Side-chain edits in a minibinder against a PadR-like transcriptional regulator

The site on this target, a PadR-like family transcriptional regulator from Actinomycetes, poses a problem of mixed chemistry. Its helices and strands present tyrosine and tryptophan rings among charged and polar side chains, and a loop contributes glycines, prolines and arginines. A binder has to cover the nonpolar surfaces while accommodating polar groups that would otherwise interact with water.

The target sequence, which may be one domain of the protein, is: MKLTNVLERVLRVFLEDPQADRYGYDLMKAAKVASGTLYPMLARLQDEGLVTSAWEQARPDAGGRPPRKYYRLTGEGVRVARLELAQASLDHSTAPGTRRTTGRPATGSAQ

The starting design, a helical minibinder of 80 residues, is: MLEELKKIKREVAINHMRALTGFEMLLDLIEEELGGDPEKQAEKEKRVWPKFSRIDKAFFAIENELDRLIKEEEAKEAAQ

The two are predicted to dock like this:
Amino acid sequence: MKLTNVLERVLRVFLEDPQADRYGYDLMKAAKVASGTLYPMLARLQDEGLVTSAWEQARPDAGGRPPRKYYRLTGEGVRVARLELAQASLDHSTAPGTRRTTGRPATGSAQ
Amino acid sequence: MLEELKKIKREVAINHMRALTGFEMLLDLIEEELGGDPEKQAEKEKRVWPKFSRIDKAFFAIENELDRLIKEEEAKEAAQ
Repeated sequence: MKLTNVLERVLRVFLEDPQADRYGYDLMKAAKVASGTLYPMLARLQDEGLVTSAWEQARPDAGGRPPRKYYRLTGEGVRVARLELAQASLDHSTAPGTRRTTGRPATGSAQ
Repeated sequence: MLEELKKIKREVAINHMRALTGFEMLLDLIEEELGGDPEKQAEKEKRVWPKFSRIDKAFFAIENELDRLIKEEEAKEAAQ
């Protein structure tokens, strides 16, 4: 039970650039998710080893601005996210039995 | 006790991040209002920073104390 619509949107944002560090506020805006939903989700993903976070360096400009926390998918997180999203895209029809039963070839699928 | 401490730590961490997000929203509002005047924008932000820094440090202090208490409880349970 890991792939909700909200989680899917967040993972898609991460996968747009897996190398990018993401602040939570940016994830909220990009994935259209409220903070009360996002941060518990990120905490669970961290507990599962799929997301890592770090505080930005405390080298503020002139204002003494507090450092912010940023997030990134781990290597395992990228792998899992890609698999889950690929499954969601292929599994529009859902049924586990698959469509290999008819024997009708999908001729002409020269894509 | 240990389960309750871990639950509290998780809630504190979540609310810490929500507080920082609220601060980022405030910065957006300041920029919306004063972005045409970088000096006034910077001056307003400078007045706000210490308040958020104090809140941020308070959350870290609580989180550090919770980490200490959790370690104590884990040691007690391991000693049984």

All structures and binding effects described here come from prediction rather than measurement. Each mutant is made from and compared with the reference, the best design up to that point, which at first is the starting design. Every edit is in the binder.

(1) E24→V makes a far poorer predicted binder. In the reference, E24 on binder helix 1 lies against target Y25 and forms a salt bridge with target R68. Valine is shorter, branched and uncharged, so it cannot pair with an arginine. Loss of that pairing is a plausible cause, but the mutant cannot be placed reliably on the target, and its contacts are unknown.

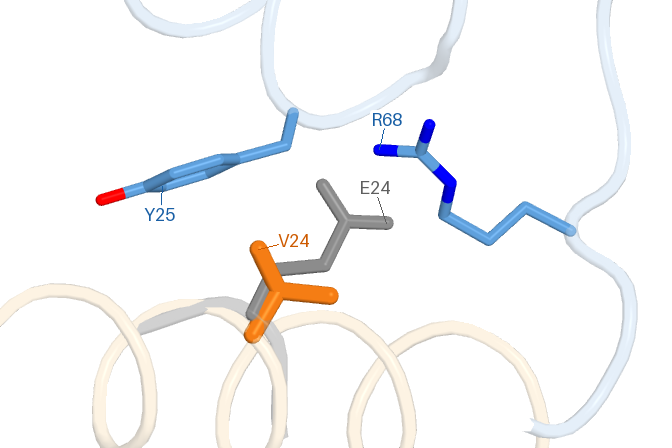
E24→V is overlaid on the reference pose, with the old side chain in gray, the new one in orange and target Y25 and R68 in blue. These views use one predicted model apiece and draw its polar contacts as dashes; only those that persist from model to model count as bonds in the text.

(2) With E24→S, computed binding goes down sharply. Serine keeps the position polar, but has neither the charge that glutamate offers target R68 nor the length that it rests against target Y25. Again no dependable model of the complex emerges. The result suggests that polarity alone is not enough here.

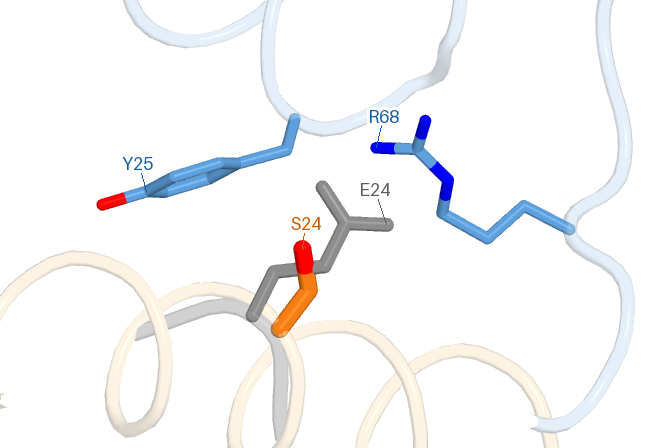
E24→S is superimposed on the reference pose beside target Y25 and R68.

(3) E24→K is predicted to impair binding severely. Lysine is long enough in principle to lie along target Y25, but it puts a positive charge where glutamate pairs with target R68. How this mutant would sit on the target is also uncertain. Taken together, valine, serine and lysine point to a need for the negative charge, perhaps along with glutamate's reach, and E24 stays.

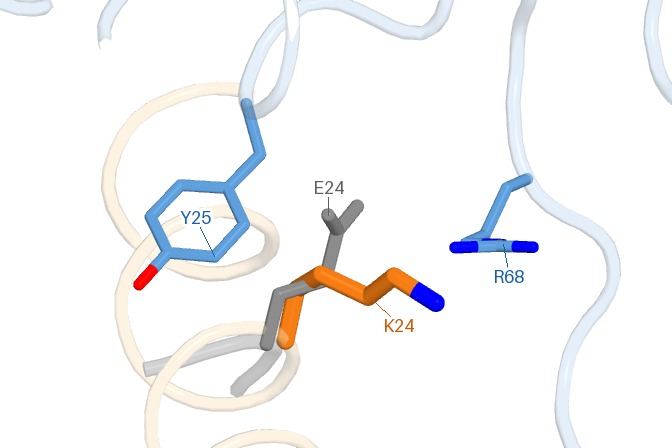
E24→K is shown on the reference pose with target Y25 and R68.

(4) Predicted affinity rises with D56→Q. On binder helix 2, the aspartate rests against P66 of the target loop, whereas the longer, neutral glutamine only grazes target W55, P66 and P67. The edit exchanges a carboxylate for an amide, which can donate hydrogen bonds as well as accept them, but the light contacts in this model do not explain the gain. This mutant becomes the reference.

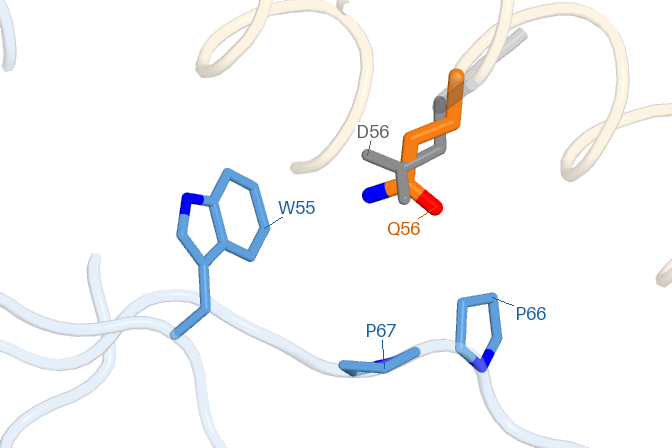
D56→Q is shown with target W55, P66 and P67.

(5) R18→E yields a better predicted binder. The arginine, on helix 1, hydrogen-bonds to target S35 and touches S35, G36 and Y39. Glutamate keeps the bond to S35, stays against S35 and Y39, and adds a hydrogen bond to the backbone of target G36. A carboxylate is a good acceptor for a backbone NH, which may be why it suits this spot. Neighbouring contacts may contribute too, since binder R10 and I14 now reach target A43 and binder T21 settles against target Y39. E18 is carried forward with Q56.

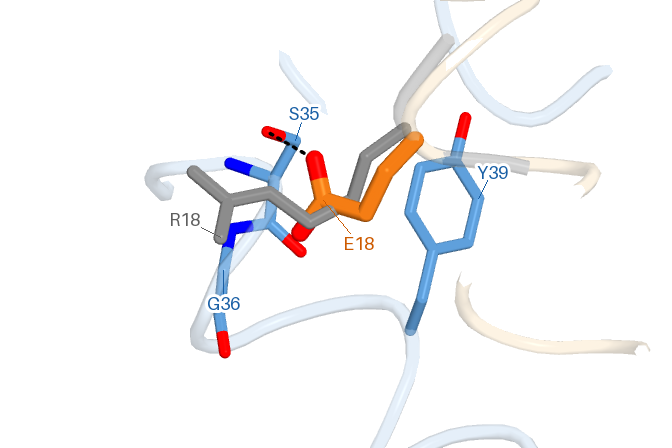
R18→E is shown with target S35, G36 and Y39.

(6) Computed binding goes down with F52→N. The phenylalanine, on helix 2, sits against target P66, while asparagine makes only glancing contact with it. Elsewhere, binder L20 gains contact with target W55, and binder T21 loses contact with target Y25. A polar amide is probably a poor partner for the hydrocarbon ring of proline. The edit is not kept.

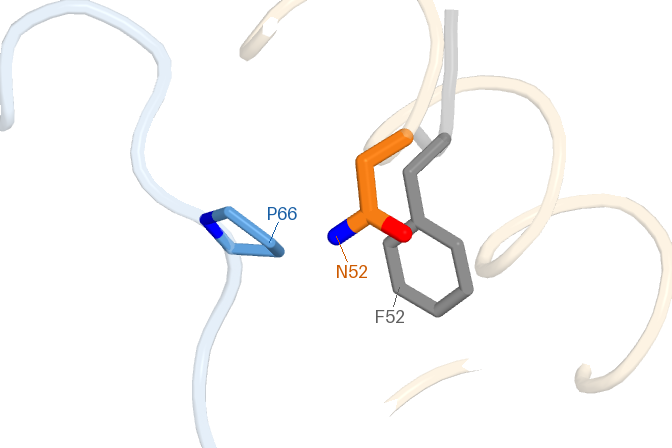
F52→N is shown beside target P66.

(7) F52→A is predicted to improve binding. Although much smaller than phenylalanine, alanine still meets target P66. In addition, binder L20 contacts target W55, binder E24 forms a salt bridge with target R65, and binder Q56 hydrogen-bonds to the backbone of target P67. The L20 contact also appears with asparagine, so it is unlikely to account for the gain alone. One reading is that a small, nonpolar, helix-favoring residue preserves the proline contact while leaving room for the loop to engage other side chains. The reference now carries R18→E + F52→A + D56→Q.

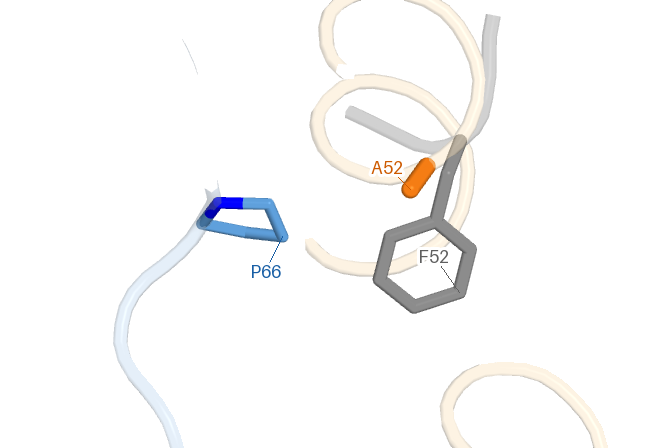
F52→A is shown beside target P66.

(8) Predicted affinity falls steeply with Q56→F. Phenylalanine remains against target P66, but its side chain cannot make glutamine's hydrogen bond to the backbone of target P67. Binder A52 also loses its contact with P66. The ring may disturb the fit between helix 2 and the target loop without adding a contact in return. The reference keeps Q56.

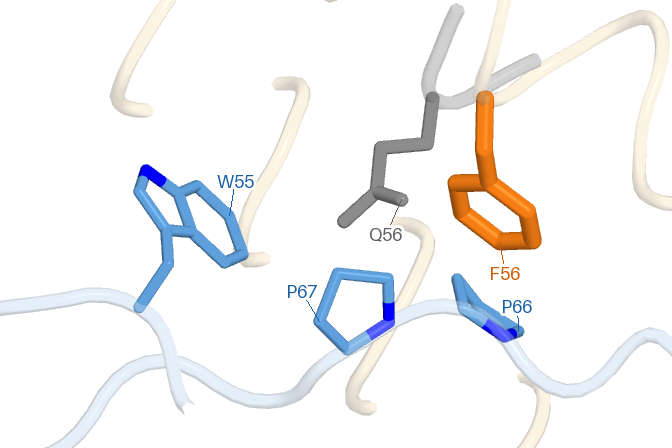
Q56→F is shown with target W55, P66 and P67.

(9) The H16→F mutant is a poorer predicted binder. At this helix 1 position, both histidine and phenylalanine lie against target W55. Binder F59 gains a contact with the same tryptophan, while binder T21 loses its close fit against target Y39. A more hydrophobic ring thus brings no net benefit, possibly because a shift around W55 costs contact further along the helix. H16 is retained.

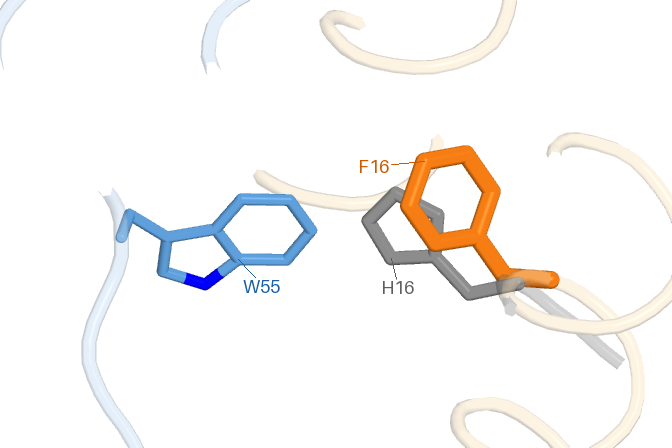
H16→F is shown next to target W55.

(10) S53→V leaves computed binding about the same. The serine, on helix 2, only brushes target G64 and P66, and valine makes fuller contact with P66. The added nonpolar contact suits a proline but gives no clear advantage, which suggests that this position is peripheral. The reference is unchanged.

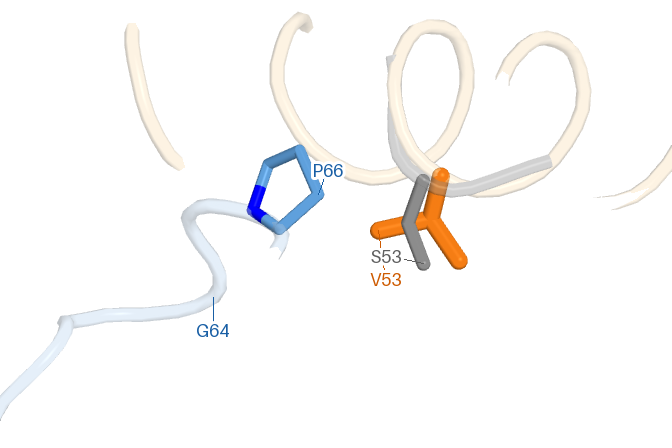
S53→V is shown with target G64 and P66.

(11) Predicted affinity holds roughly steady with Q56→H. Histidine gives up the hydrogen bond to the backbone of target P67, but spreads across target W55, P66 and P67, and binder S53 comes into contact with P66. This broader coverage may offset the lost bond, a compensation that phenylalanine does not show. Glutamine stays in the reference.

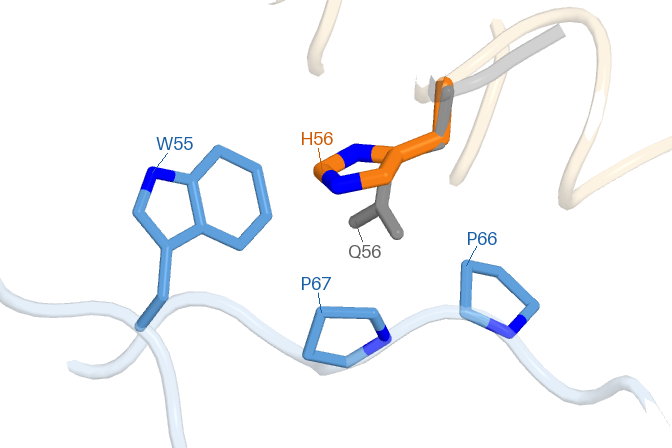
Q56→H is shown among target W55, P66 and P67.

(12) I14→Q is predicted to impair binding. The isoleucine, on helix 1, covers a largely nonpolar patch formed by target Y39, P40 and A43, of which glutamine reaches only P40. The losses extend along the helix: binder R10 gives up its contact with target A43 and its salt bridge with target D47, and binder T21 no longer nestles against Y39. A branched hydrophobic side chain here probably seats this stretch of the binder and so positions its neighbours. I14 is kept.

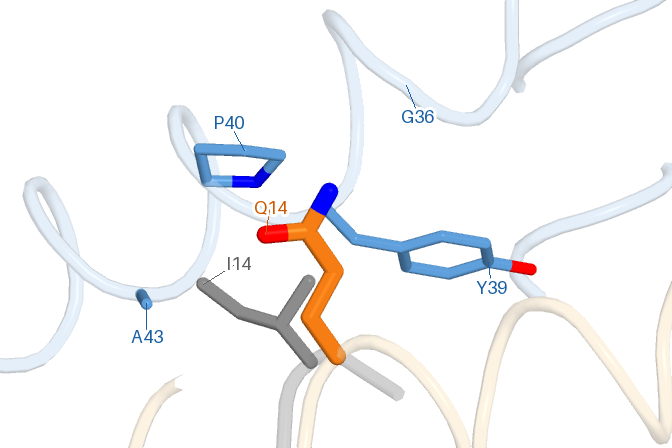
I14→Q is shown with target G36, Y39, P40 and A43.

(13) With Q56→W, computed binding is essentially unchanged. Like histidine, tryptophan exchanges the backbone hydrogen bond for contact across target W55, P66 and P67. Binder S53 gains a hydrogen bond to the backbone of target G64, while binder M17 loses contact with W55. Because this larger ring is tolerated, bulk alone cannot explain the result with phenylalanine. The position appears to need an interaction beyond P66, either the backbone bond or wider ring contact. The edit is not adopted.

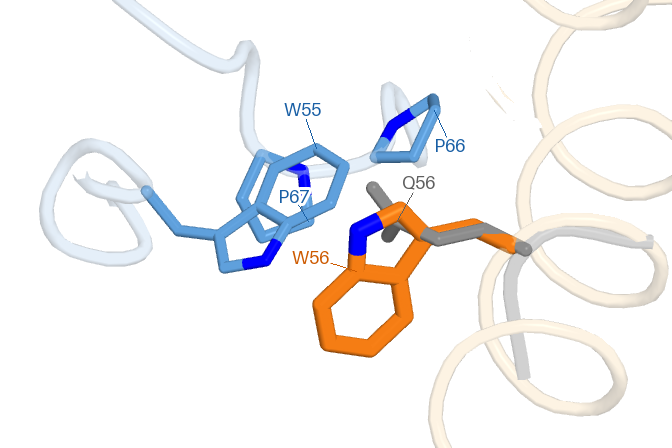
Q56→W is shown with target W55, P66 and P67.

(14) L20→M has little effect on predicted affinity. The leucine, on helix 1, touches target W55, whereas the longer, more flexible methionine meets target P66 instead. The salt bridge between binder E24 and target R65 is also lost. One nonpolar contact seems to stand in for another, and that particular bridge appears dispensable in this mutant, despite the earlier sensitivity to replacing E24 itself. The reference keeps L20.

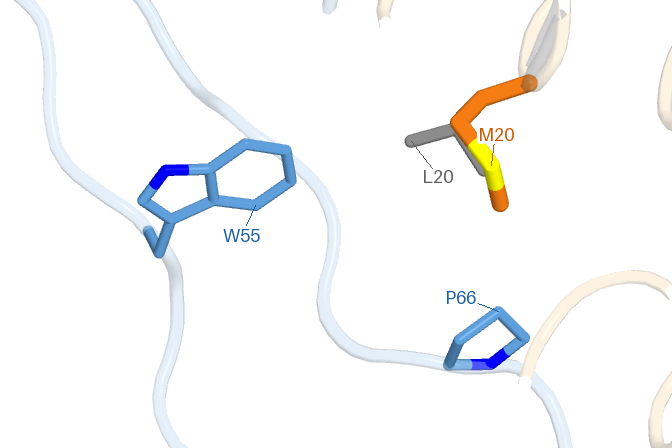
L20→M is shown with target W55 and P66.

(15) Predicted affinity falls with W49→Y. The tryptophan, on helix 2, lies along target G64, R65 and P66. Tyrosine contacts target G63, G64 and R65 but misses P66, and binder T21 loses its snug contact with target Y39. The larger indole ring probably spans this part of the loop better, reaching the proline as well as the residues before it. W49 remains.

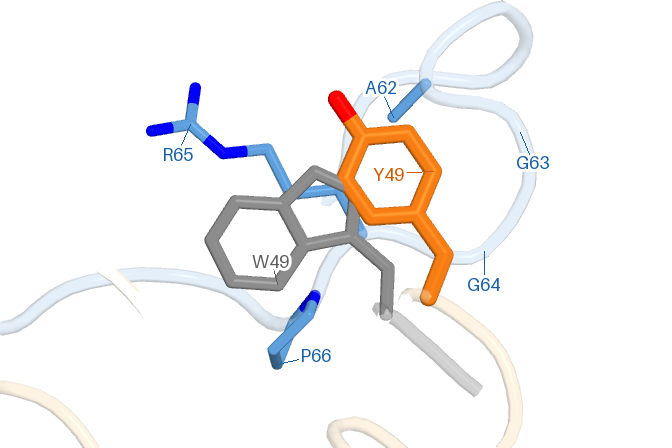
W49→Y is shown along target A62, G63, G64, R65 and P66.

(16) The M17→E mutant is about as good a predicted binder as the reference. The methionine, on helix 1, contacts target Y39, W55 and K69. Glutamate keeps Y39 and K69, leaves W55, and both touches and hydrogen-bonds to target Y71. The new polar interaction may balance the lost nonpolar contact and the cost of partly burying a charge. The reference stays as it is.

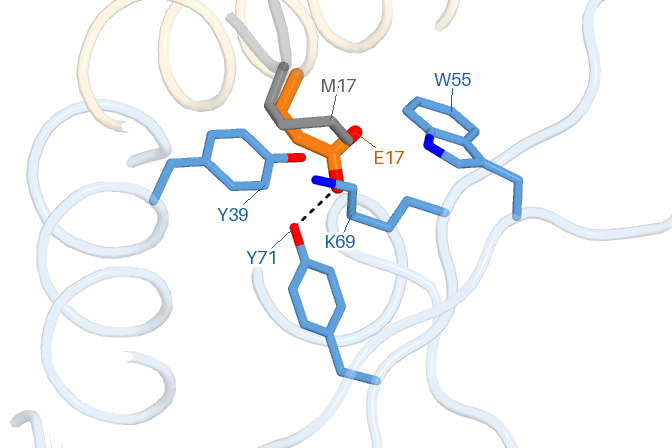
M17→E is shown with target Y39, W55, K69 and Y71.

The best design overall is mutant 7, which carries R18→E + F52→A + D56→Q. It is a far better predicted binder than the starting design, and its interface is modelled with confidence.

Its sequence is: MLEELKKIKREVAINHMEALTGFEMLLDLIEEELGGDPEKQAEKEKRVWPKASRIQKAFFAIENELDRLIKEEEAKEAAQ

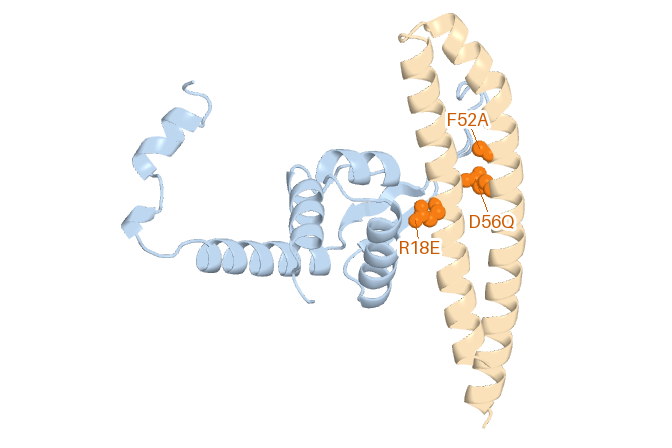
The whole final complex is shown with the target in pale blue, the binder in pale orange and the side chains from R18→E + F52→A + D56→Q as orange spheres.

On binder helix 1, the predictions favor well-placed acidic residues alongside a hydrophobic anchor. Position 24 favors glutamate, which lies against target Y25 and can pair with a loop arginine, R68 in the starting model and R65 in the final one. Position 18 favors glutamate over arginine, with hydrogen bonds to target S35 and the G36 backbone. Position 14 favors isoleucine against target Y39, P40 and A43, and position 16 favors histidine over phenylalanine beside target W55.

On helix 2, the predictions favor a close fit around target P66: a broad tryptophan ring at 49, a small nonpolar alanine at 52, and at 56 a glutamine that bonds to the loop backbone, with histidine or tryptophan about equal. Binder R10, T21, M25, D28 and F60 complete the modelled interface, but their preferences are untested. M17→E, L20→M and S53→V are each tolerated without clear gain.

The substitutions that the predictions disfavor most are valine, serine or lysine at binder position 24 and phenylalanine at 56. They also argue against a polar amide at 14 or 52, phenylalanine at 16 and tyrosine at 49.